Minibinder variants against the flagellar assembly factor FliW

The target was flagellar assembly factor FliW from Solirubrobacterales.

Target sequence: MSSLTIDSSRFGQLEIDSAAVLEFPEGLIGLAGSRYALLADDPEAPFIWLQSLEDASLALPVTNPHRFFADFAVEVVDEDVERLGLDGSSAMDVYVTVRAAPAVEEFTANLKAPILVRAGQAWQVINQAPGCELRVPLFASSETSGAATAGGNAEN

Starting binder sequence: PGTRPIPARYPFGRAALRMSDEELKAYLRRMVPPPPGEELLDSDIQERRTRELEDEIDRRYGRPPSQ

In silico complex, binder last:
């Protein structure tokens, strides 16, 4: 096991376990770079940072979509399954990116292009599952959803 | 064209399933704080970079009926 030193404009210089590094052979859509690290202080954290190893200023929050979107599923066109070698014989770890906003009530999750992880490699895929849109609020309306058990977003 | 479901695991954040929305919002406020005046840039940069990612997805794939 080895560690590596990375630079983050948000966190400063960090030593991370090399096992936290994800190789993105096709990168993230619209962003440069192919190497990221999952940064978490606490294994129970509800949100963690996906930090670029090539751009210290690039870090994206990611989360487990199931807490917020109980019916979340991933469906991928056969062409992409074949191109990326996603034969489906074993489950993949799934993350979705979160877009911050000035008010936390306006944060959204990207259910359209989840990140799939297997054995230290990762791919951002286009999700064909119904209702998986690009900017889905994490929290339903503050007046109603704040009192209800969380399970869906704007659909409450 | 056909589609295929991908079996999924959710490897972290199990305690979040028992956290209230208010607890999760409080966590997010600490994780991505509103910047002080001089650090407004870091929060703004994160939002900008995520928006770049989203806009490119929209440009490539955002028109499903004929895109």
């Amino acid at each position: 096991m080895s560690s590596l030193t990375i630079d983050s404009s948000r966190f400063g210089q960090l030593e991370i376990d090399s096992a936290a590094v994800l190789e993105f052979p096709e990168g993230l859509i619209g962003l440069a770079g192919s190497r990221y690290a999952l940064l978490a202080d606490d294994p129970e954290a509800p949100f963690i940072w996906l930090q670029s190893l090539e751009d210290a200023s690039l870090a994206l929050p990611v989360t487990n979509p199931h807490r917020f979107f109980a019916d979340f599923a991933v469906e991928v066109v056969d062409e992409d399954v074949e191109r990326l070698g996603l034969d489906g014989s074993s489950a993949m770890d799934v993350y979705v990116t979160v877009r911050a906003a000035p008010a936390v009530e306006e944060f959204t999750a990207n259910l359209k292009a989840p990140i799939l992880v297997r054995a230290g490699q990762a791919w951002q895929v286009i999700n064909q599952a119904p209702g998986c849109e690009l900017r889905v609020p994490l929290f339903a309306s503050s007046e109603t959803s704040g009192a209800a058990t969380a399970g869906g977003n704007a659909e409450n | 064209p056909g589609t295929r479901p991908i079996p999924a695991r959710y490897p972290f954040g199990r305690a979040a399933l028992r956290m209230s929305d208010e607890e999760l919002k409080a966590y997010l406020r600490r994780m991505v704080p509103p910047p002080p005046g001089e650090e407004l840039l870091d929060s703004d940069i994160q939002e900008r970079r995520t928006r770049e990612l989203e806009d490119e997805i929209d440009r490539r794939y955002g028109r499903p009926p004929s895109q």

All structures and outcomes here were a model's predictions, and none was measured in a laboratory.

Variant 1. The binder was changed from G to P at position 2, R to W at 51 and R to Q at 60. The variant ranked higher and became the parent sequence. P2 kept the backbone hydrogen bond to target D78, perhaps with a stiffer chain. Position 51 moved from target R99 to L134, plausibly trading like-charge repulsion for hydrophobic contact, while position 60 left target I29 and only grazed E79. No single replacement could be credited.

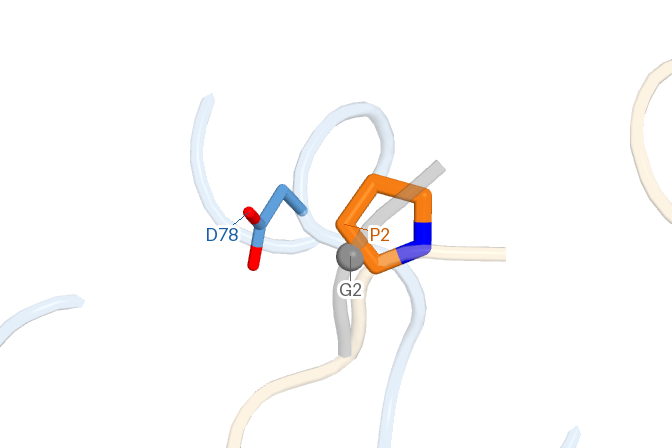
G to P at position 2 near target D78, with the old side chain gray, the new one orange and the target blue. Each close-up shows one of several predicted models, with close polar atoms joined by dashes; the text follows the consensus of the predictions, so the two can differ.

Variant 2. Replacing G with Y at position 13, S with K at 20, D with S at 21 and Q with L at 46 reduced predicted binding. Binder D21 had formed a salt bridge with target R67, and Q46 had hydrogen-bonded to target Q124 and the I29 backbone. Neither successor preserved these bonds, a likely cost. Position 13 also lost its backbone bond to target P43, while position 20 stayed peripheral.

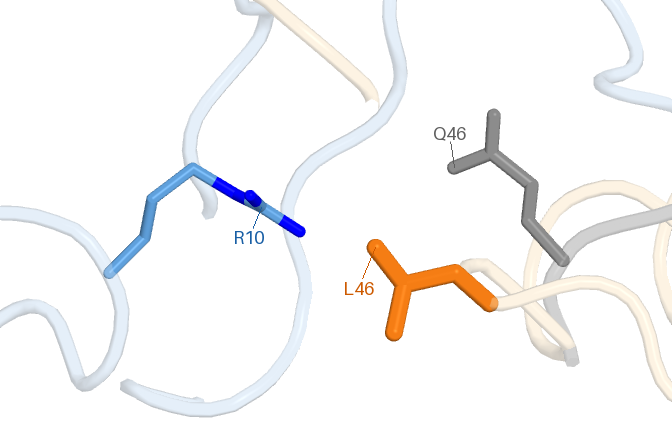
Q to L at position 46 with target R10, the old binder overlaid on the new pose.

Variant 3. With Y to E at position 27, R to Q at 49 and T to E at 50, the binder came out behind in the prediction. E27 still touched target F47 but lost the ring's contact with P46. Q49 gained hydrogen bonds to target Q124 and the I29 backbone, and E50 left target K112 and L134 for salt bridges with R99 and R135. The new polar bonds may not have repaid the lost packing.

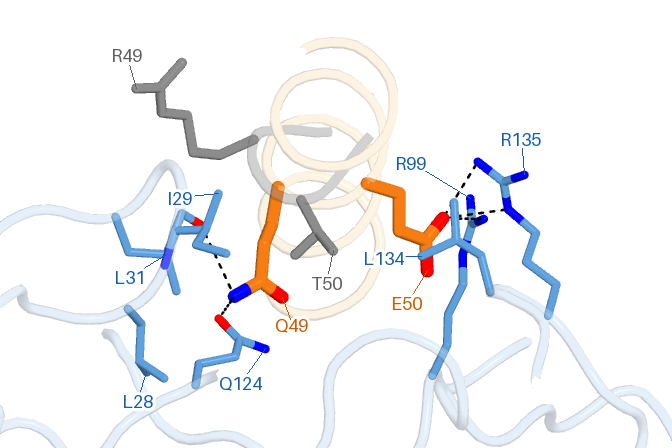
T to E at position 50 and R to Q at 49 around target I29, R99, Q124 and R135, with the old binder overlaid.

Variant 4. The replacements A to R at position 8, R to I at 9, G to S at 13 and L to E at 53 were computed to be unfavorable. R8 lost contact with target V94. I9 touched V94 but lacked the old salt bridge to target D93 and backbone bonds to M92 and V94, suggesting a loosened loop. S13 bonded through its backbone to target N64, and E53 put a charge against hydrophobic target I29 and I126.

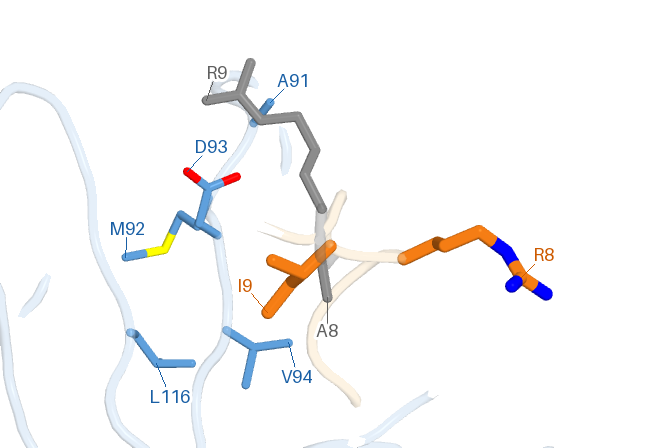
R to I at position 9 and A to R at 8 beside target M92, D93 and V94.

Variant 5. Changing R to W at position 9, Y to H at 10, A to V at 16 and K to E at 25 ranked far lower. W9 preserved the backbone bonds but could not form the salt bridge with target D93, a possible cause. H10 reached only target N64, where tyrosine had also covered P65, H66, F72 and V94. V16 kept its contacts, and E25 lost touch with the similarly charged target E105.

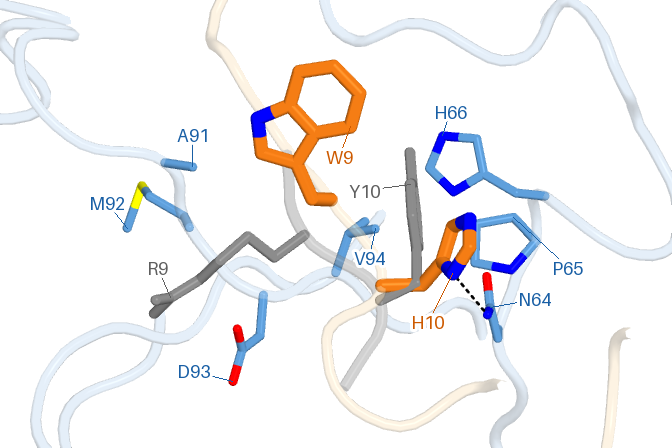
R to W at position 9 and Y to H at 10 near target N64, H66 and D93.

Variant 6. V to F at position 32, together with T to E at 50, made the binder less likely to bind, by the model. F32 added target P61 and A100 to its contacts with W49 and F107, and E50 again paired with target R99 and R135. Nearby, binder M31 lost target P61 and binder L24 lost target F47, so the larger ring may have displaced its neighbors.

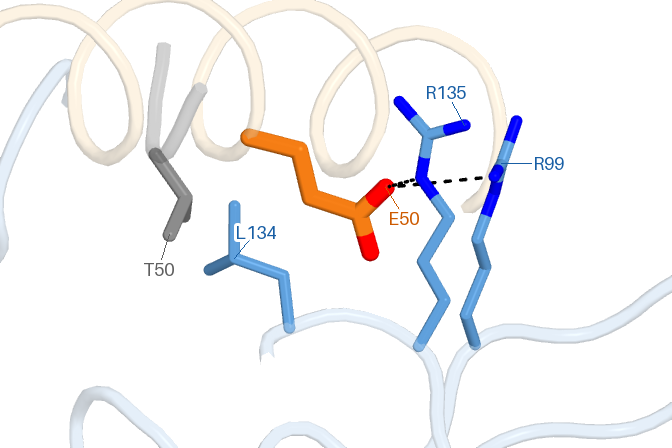
T to E at position 50 with target R99, L134 and R135, the old binder overlaid.

Variant 7. After A to V at position 8, S to E at 43 and T to E at 50, predicted binding was essentially unchanged, and the parent sequence stayed. V8 reached target V74 as well as V94. E43 gave up target R99, with which E50 formed a salt bridge, as it did with R135. Gains and losses may have offset one another, and glutamate at 50 was tolerated in this setting.

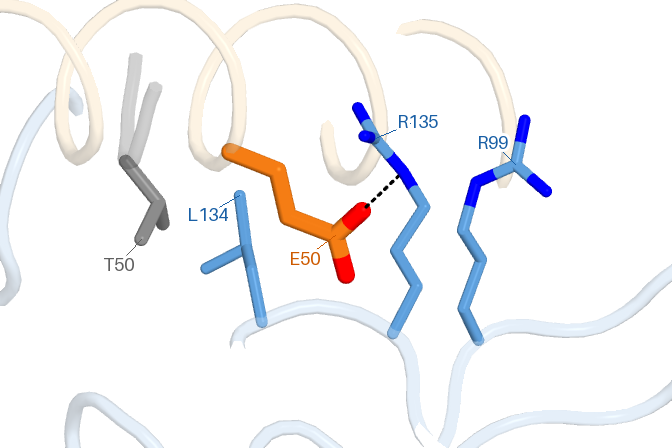
T to E at position 50 beside target R99 and R135, with the old binder superimposed.

Variant 8. The binder with T to V at position 3 and Y to R at 61 ranked about level and was not kept. Valine, branched like threonine and suited to a strand, retained target V76, V77 and Q128 and added E75. Position 61 exchanged a hydrogen bond with target E79 for one with Q128. Both looked like even trades.

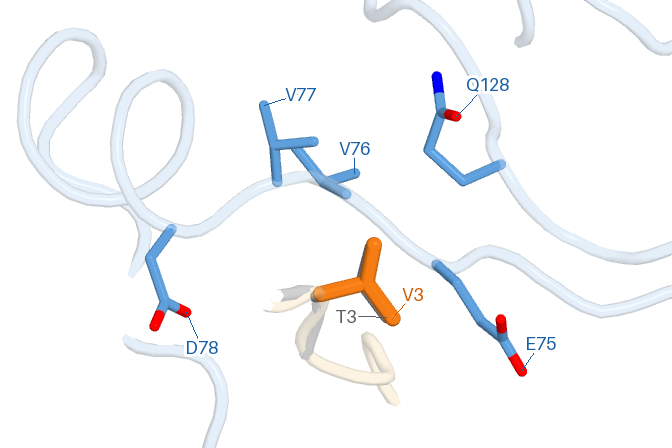
T to V at position 3 along target E75, V76, V77 and Q128.

Variant 9. I to F at position 6, F to Y at 12, D to H at 44 and T to I at 50 together ranked lower. F6 spread over more hydrophobic surface, including target V81, L86 and L116. However, Y12 lost target I48, V62 and T63, and H44 lost the salt bridge to target R135. I50 moved to target L60, T97 and R99 as the pose shifted, which made the cause hard to assign.

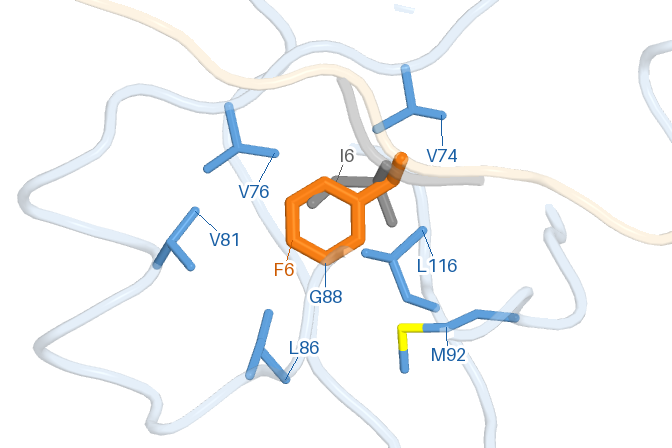
I to F at position 6 among target V74, V76, V81, L86, M92 and L116.

Variant 10. Predicted binding was reduced by L to F at position 24, R to M at 49 and L to E at 53. F24 lost target F47 and F68, suggesting that leucine fitted this aromatic patch better. M49 kept arginine's contacts with target I29 and G30. E53 once more lay against target I29 and I126, where shielding a carboxylate from water was probably costly.

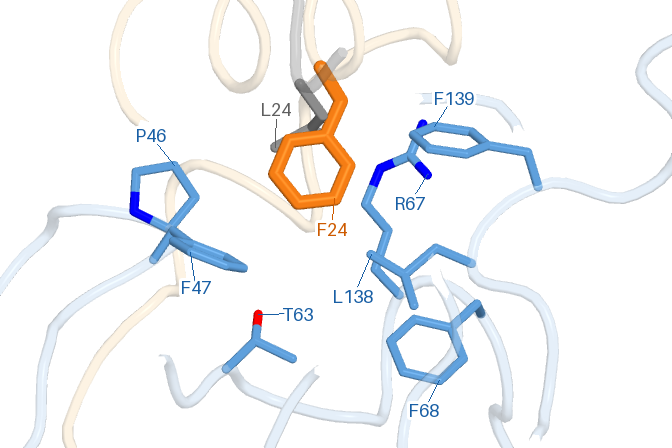
L to F at position 24 near target P46, F47, R67, F68 and F139.

Variant 11. Y to P at position 10 and D to L at 42 came out ahead in the prediction, giving a new parent sequence. Aspartate had sat against target L31 and L58, whereas leucine met L58 and L60, a more natural chemical match. P10 surrendered most of tyrosine's contacts, but neighboring binder P11 gained target N64 and Y95. Either the hydrophobic match or a reshaped loop could have been responsible.

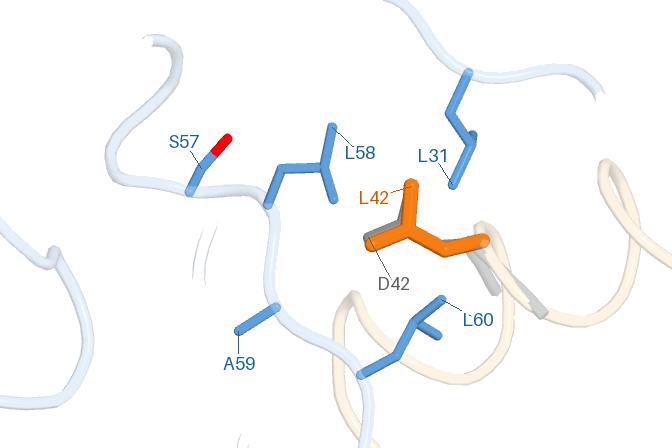
D to L at position 42 beside target L31, L58 and L60.

Variant 12. A binder carrying A to V at position 8, R to Q at 49 and Y to A at 61 was computed to be unfavorable. V8 again added target V74, Q49 bonded to target Q124 and the I29 backbone, and A61 lost only a faint contact with target E79. These changes did not explain the decline, although binder P11 also slipped off target D93 and Y95.

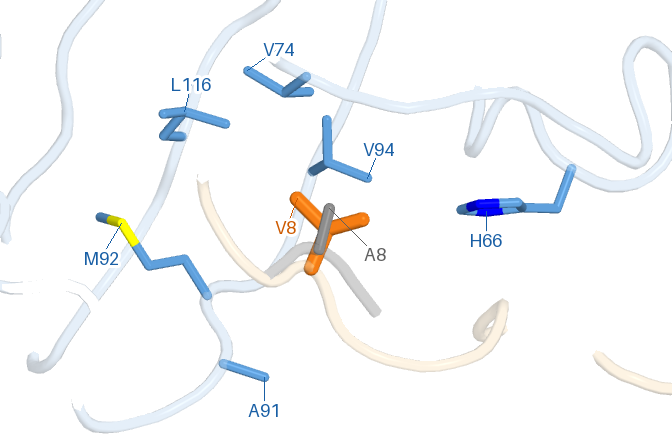
A to V at position 8 near target V74 and V94.

Variant 13. With E to L at position 38, T to E at 50 and I to V at 57, the binder fell far behind in the prediction. L38 only brushed target R10, and V57 still touched target I126. E50 abandoned target K112 and A113 for R99 and R135, and binder P36 lost target A100 and A101. The second helix may have been drawn out of place.

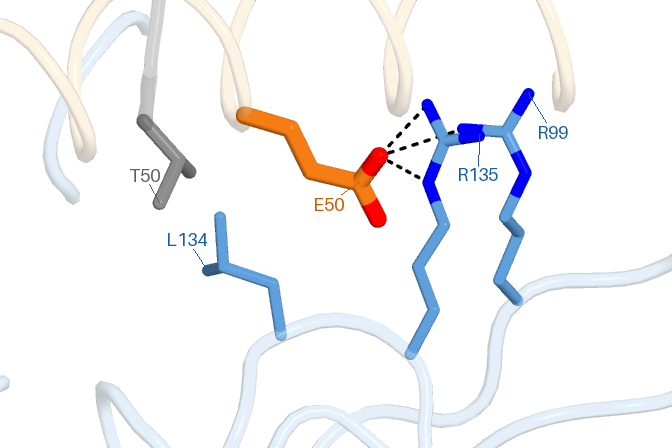
T to E at position 50 near target R99, L134 and R135, over the old binder.

Variant 14. L to D at position 17 with E to L at 38 left predicted binding about the same, and the parent sequence was retained. D17 largely withdrew from target R67 and formed no salt bridge despite its opposite charge. L38 settled against target S57, which glutamate had only skimmed. Neither position appeared to bear much of the interface.

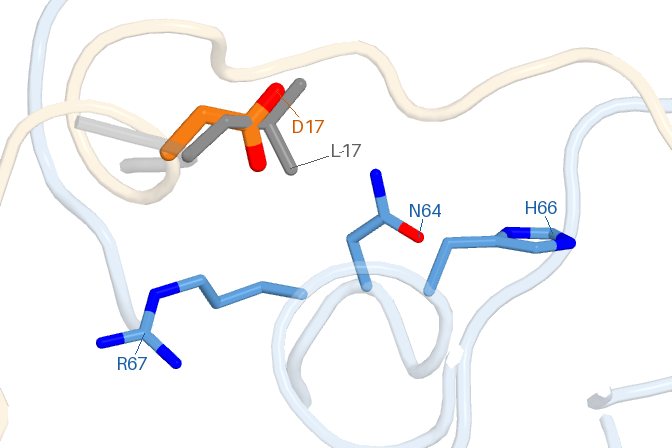
L to D at position 17 near target N64, H66 and R67.

Variant 15. The replacements P to H at position 5, R to N at 9, D to W at 44 and Q to R at 60 made the binder much less likely to bind, by the model. N9 kept the backbone bonds but lost the salt bridge to target D93, and W44 lost that to target R99, moving to A101 and P102. R60 exchanged a hydrogen bond with target E79 for contact with I29, while H5 remained marginal. The pose shifted, possibly because these charged anchors were gone.

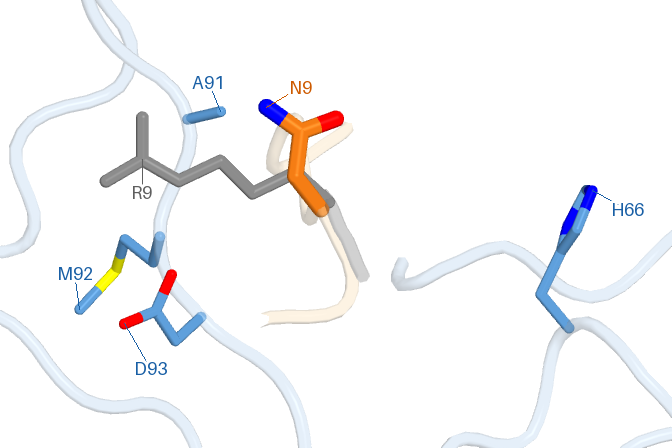
R to N at position 9 beside target A91, M92 and D93.

Variant 16. Combining E to L at position 38, T to E at 50 and L to I at 53 ranked far lower. L38 lay against target R10 and W49, and I53 left target I126 for A113 and L134 while keeping I29. E50 again turned to target R99 and R135, and binder P36 again lost target A100 and A101, consistent with a displaced helix.

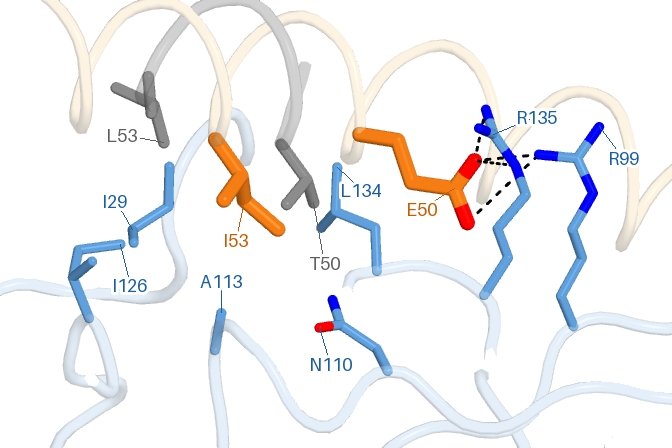
T to E at position 50 and L to I at 53 around target I29, R99, I126 and R135, with the old binder overlaid.

Variant 17. The pair E to L at position 38 and T to E at 50 sharply reduced predicted binding. L38 touched target R10, E50 traded target K112 and A113 for a salt bridge with R135, and binder P36 lost target A100 through P102. Because L38 had been tolerated in variant 14, suspicion fell on E50 or on the pairing. Variant 7 suggested that the cost of E50 depended on its surroundings.

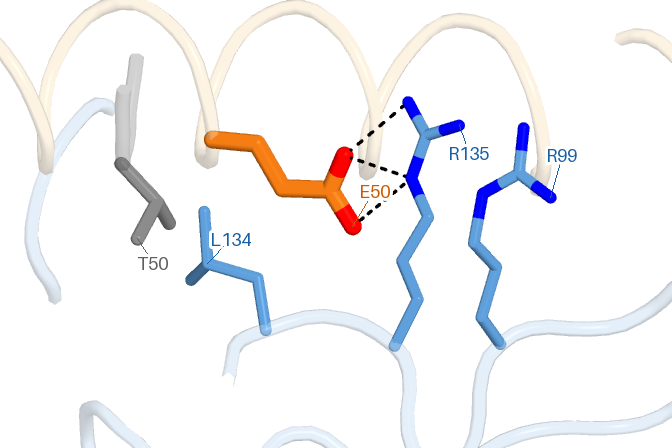
T to E at position 50 with target R99, L134 and R135, the old binder laid over the new pose.

Variant 18. A to V at position 8, L to E at 17, E to L at 38 and E to Q at 54 improved predicted binding, and this became the parent sequence. Q54 replaced a salt bridge to target K112 with hydrogen bonds to K112 and Q128, and also touched I126. V8 added target V74, L38 rested on target S57, and E17 scarcely met target R67. Since V8 and L38 had appeared before without a gain, Q54 was a plausible contributor, though it was never tested alone.

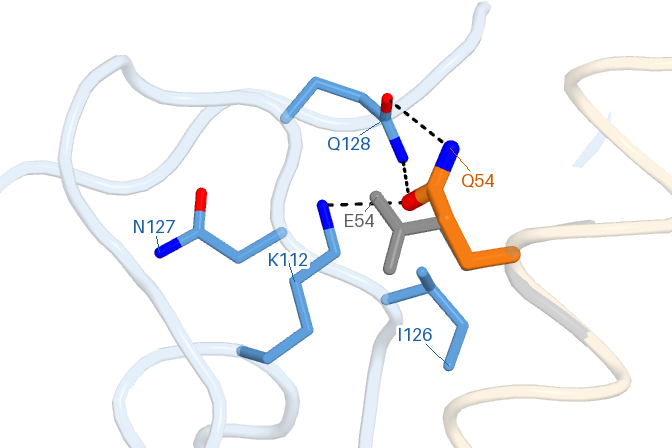
E to Q at position 54 among target K112, I126 and Q128.

Variant 19. With P to V at position 10, E to Y at 17, R to H at 29 and L to V at 40, the binder ranked about even and was not adopted. V10 met target N64 and H66, and Y17 hydrogen-bonded to N64 while lying against H66 and R67. H29 lost the salt bridge to target E105, and V40 moved from target R99 to A100. The loop's gains may have balanced these losses.

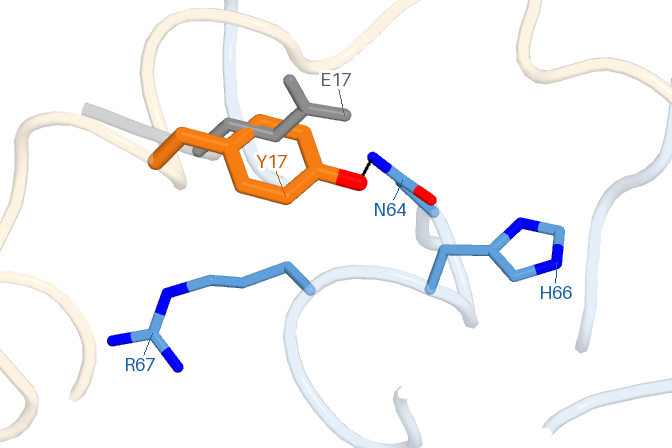
E to Y at position 17 beside target N64, H66 and R67.

The best design was variant 18, which also carried the replacements of variants 1 and 11. It ranked far higher than the start, with a confidently predicted interface.

Final binder sequence: PPTRPIPVRPPFGRAAERMSDEELKAYLRRMVPPPPGLELLLSDIQERRTWELQDEIDRQYGRPPSQ

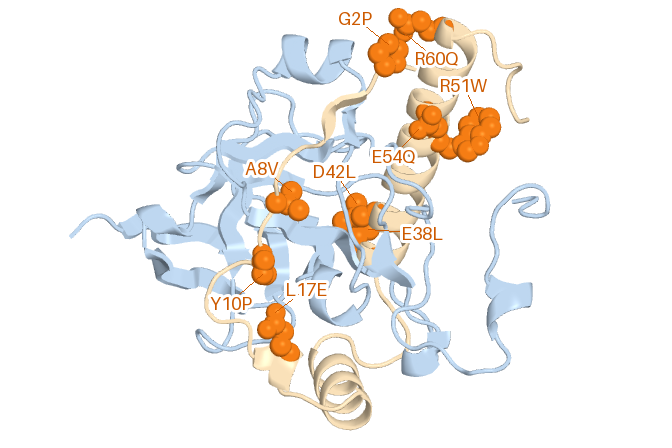
The final complex, with the target pale blue, the binder pale orange and side chains differing from the start as orange spheres.

The predictions favored a binder whose opening segment made backbone bonds to target V74, V76, D78, M92 and V94, with arginines at 4 and 9 facing target D78 and D93. Every variant that replaced R9 ranked lower. In and just after the first helix, they favored keeping D21 against target R67, and hydrophobic L24, Y27, L28, M31 and V32 over target P46, F47, W49, F107 and F139.

Along the second helix, the favored designs had leucine at 42 against target L58 and L60, and leucine at 53 against target I29 and I126. Polar positions were best filled by acids at 44 and 47 facing target R99 and R135, glutamine at 46 for target Q124, and glutamine at 54 for target K112 and Q128. Small, uncharged T50 sat by target K112 and L134.

The predictions argued against glutamate at 50, which never accompanied a gain despite its salt bridges, and against charge at 53 or larger rings at 6, 24 and 32. These preferences were inferred from grouped replacements, in which extra contacts alone did not reliably improve predicted binding.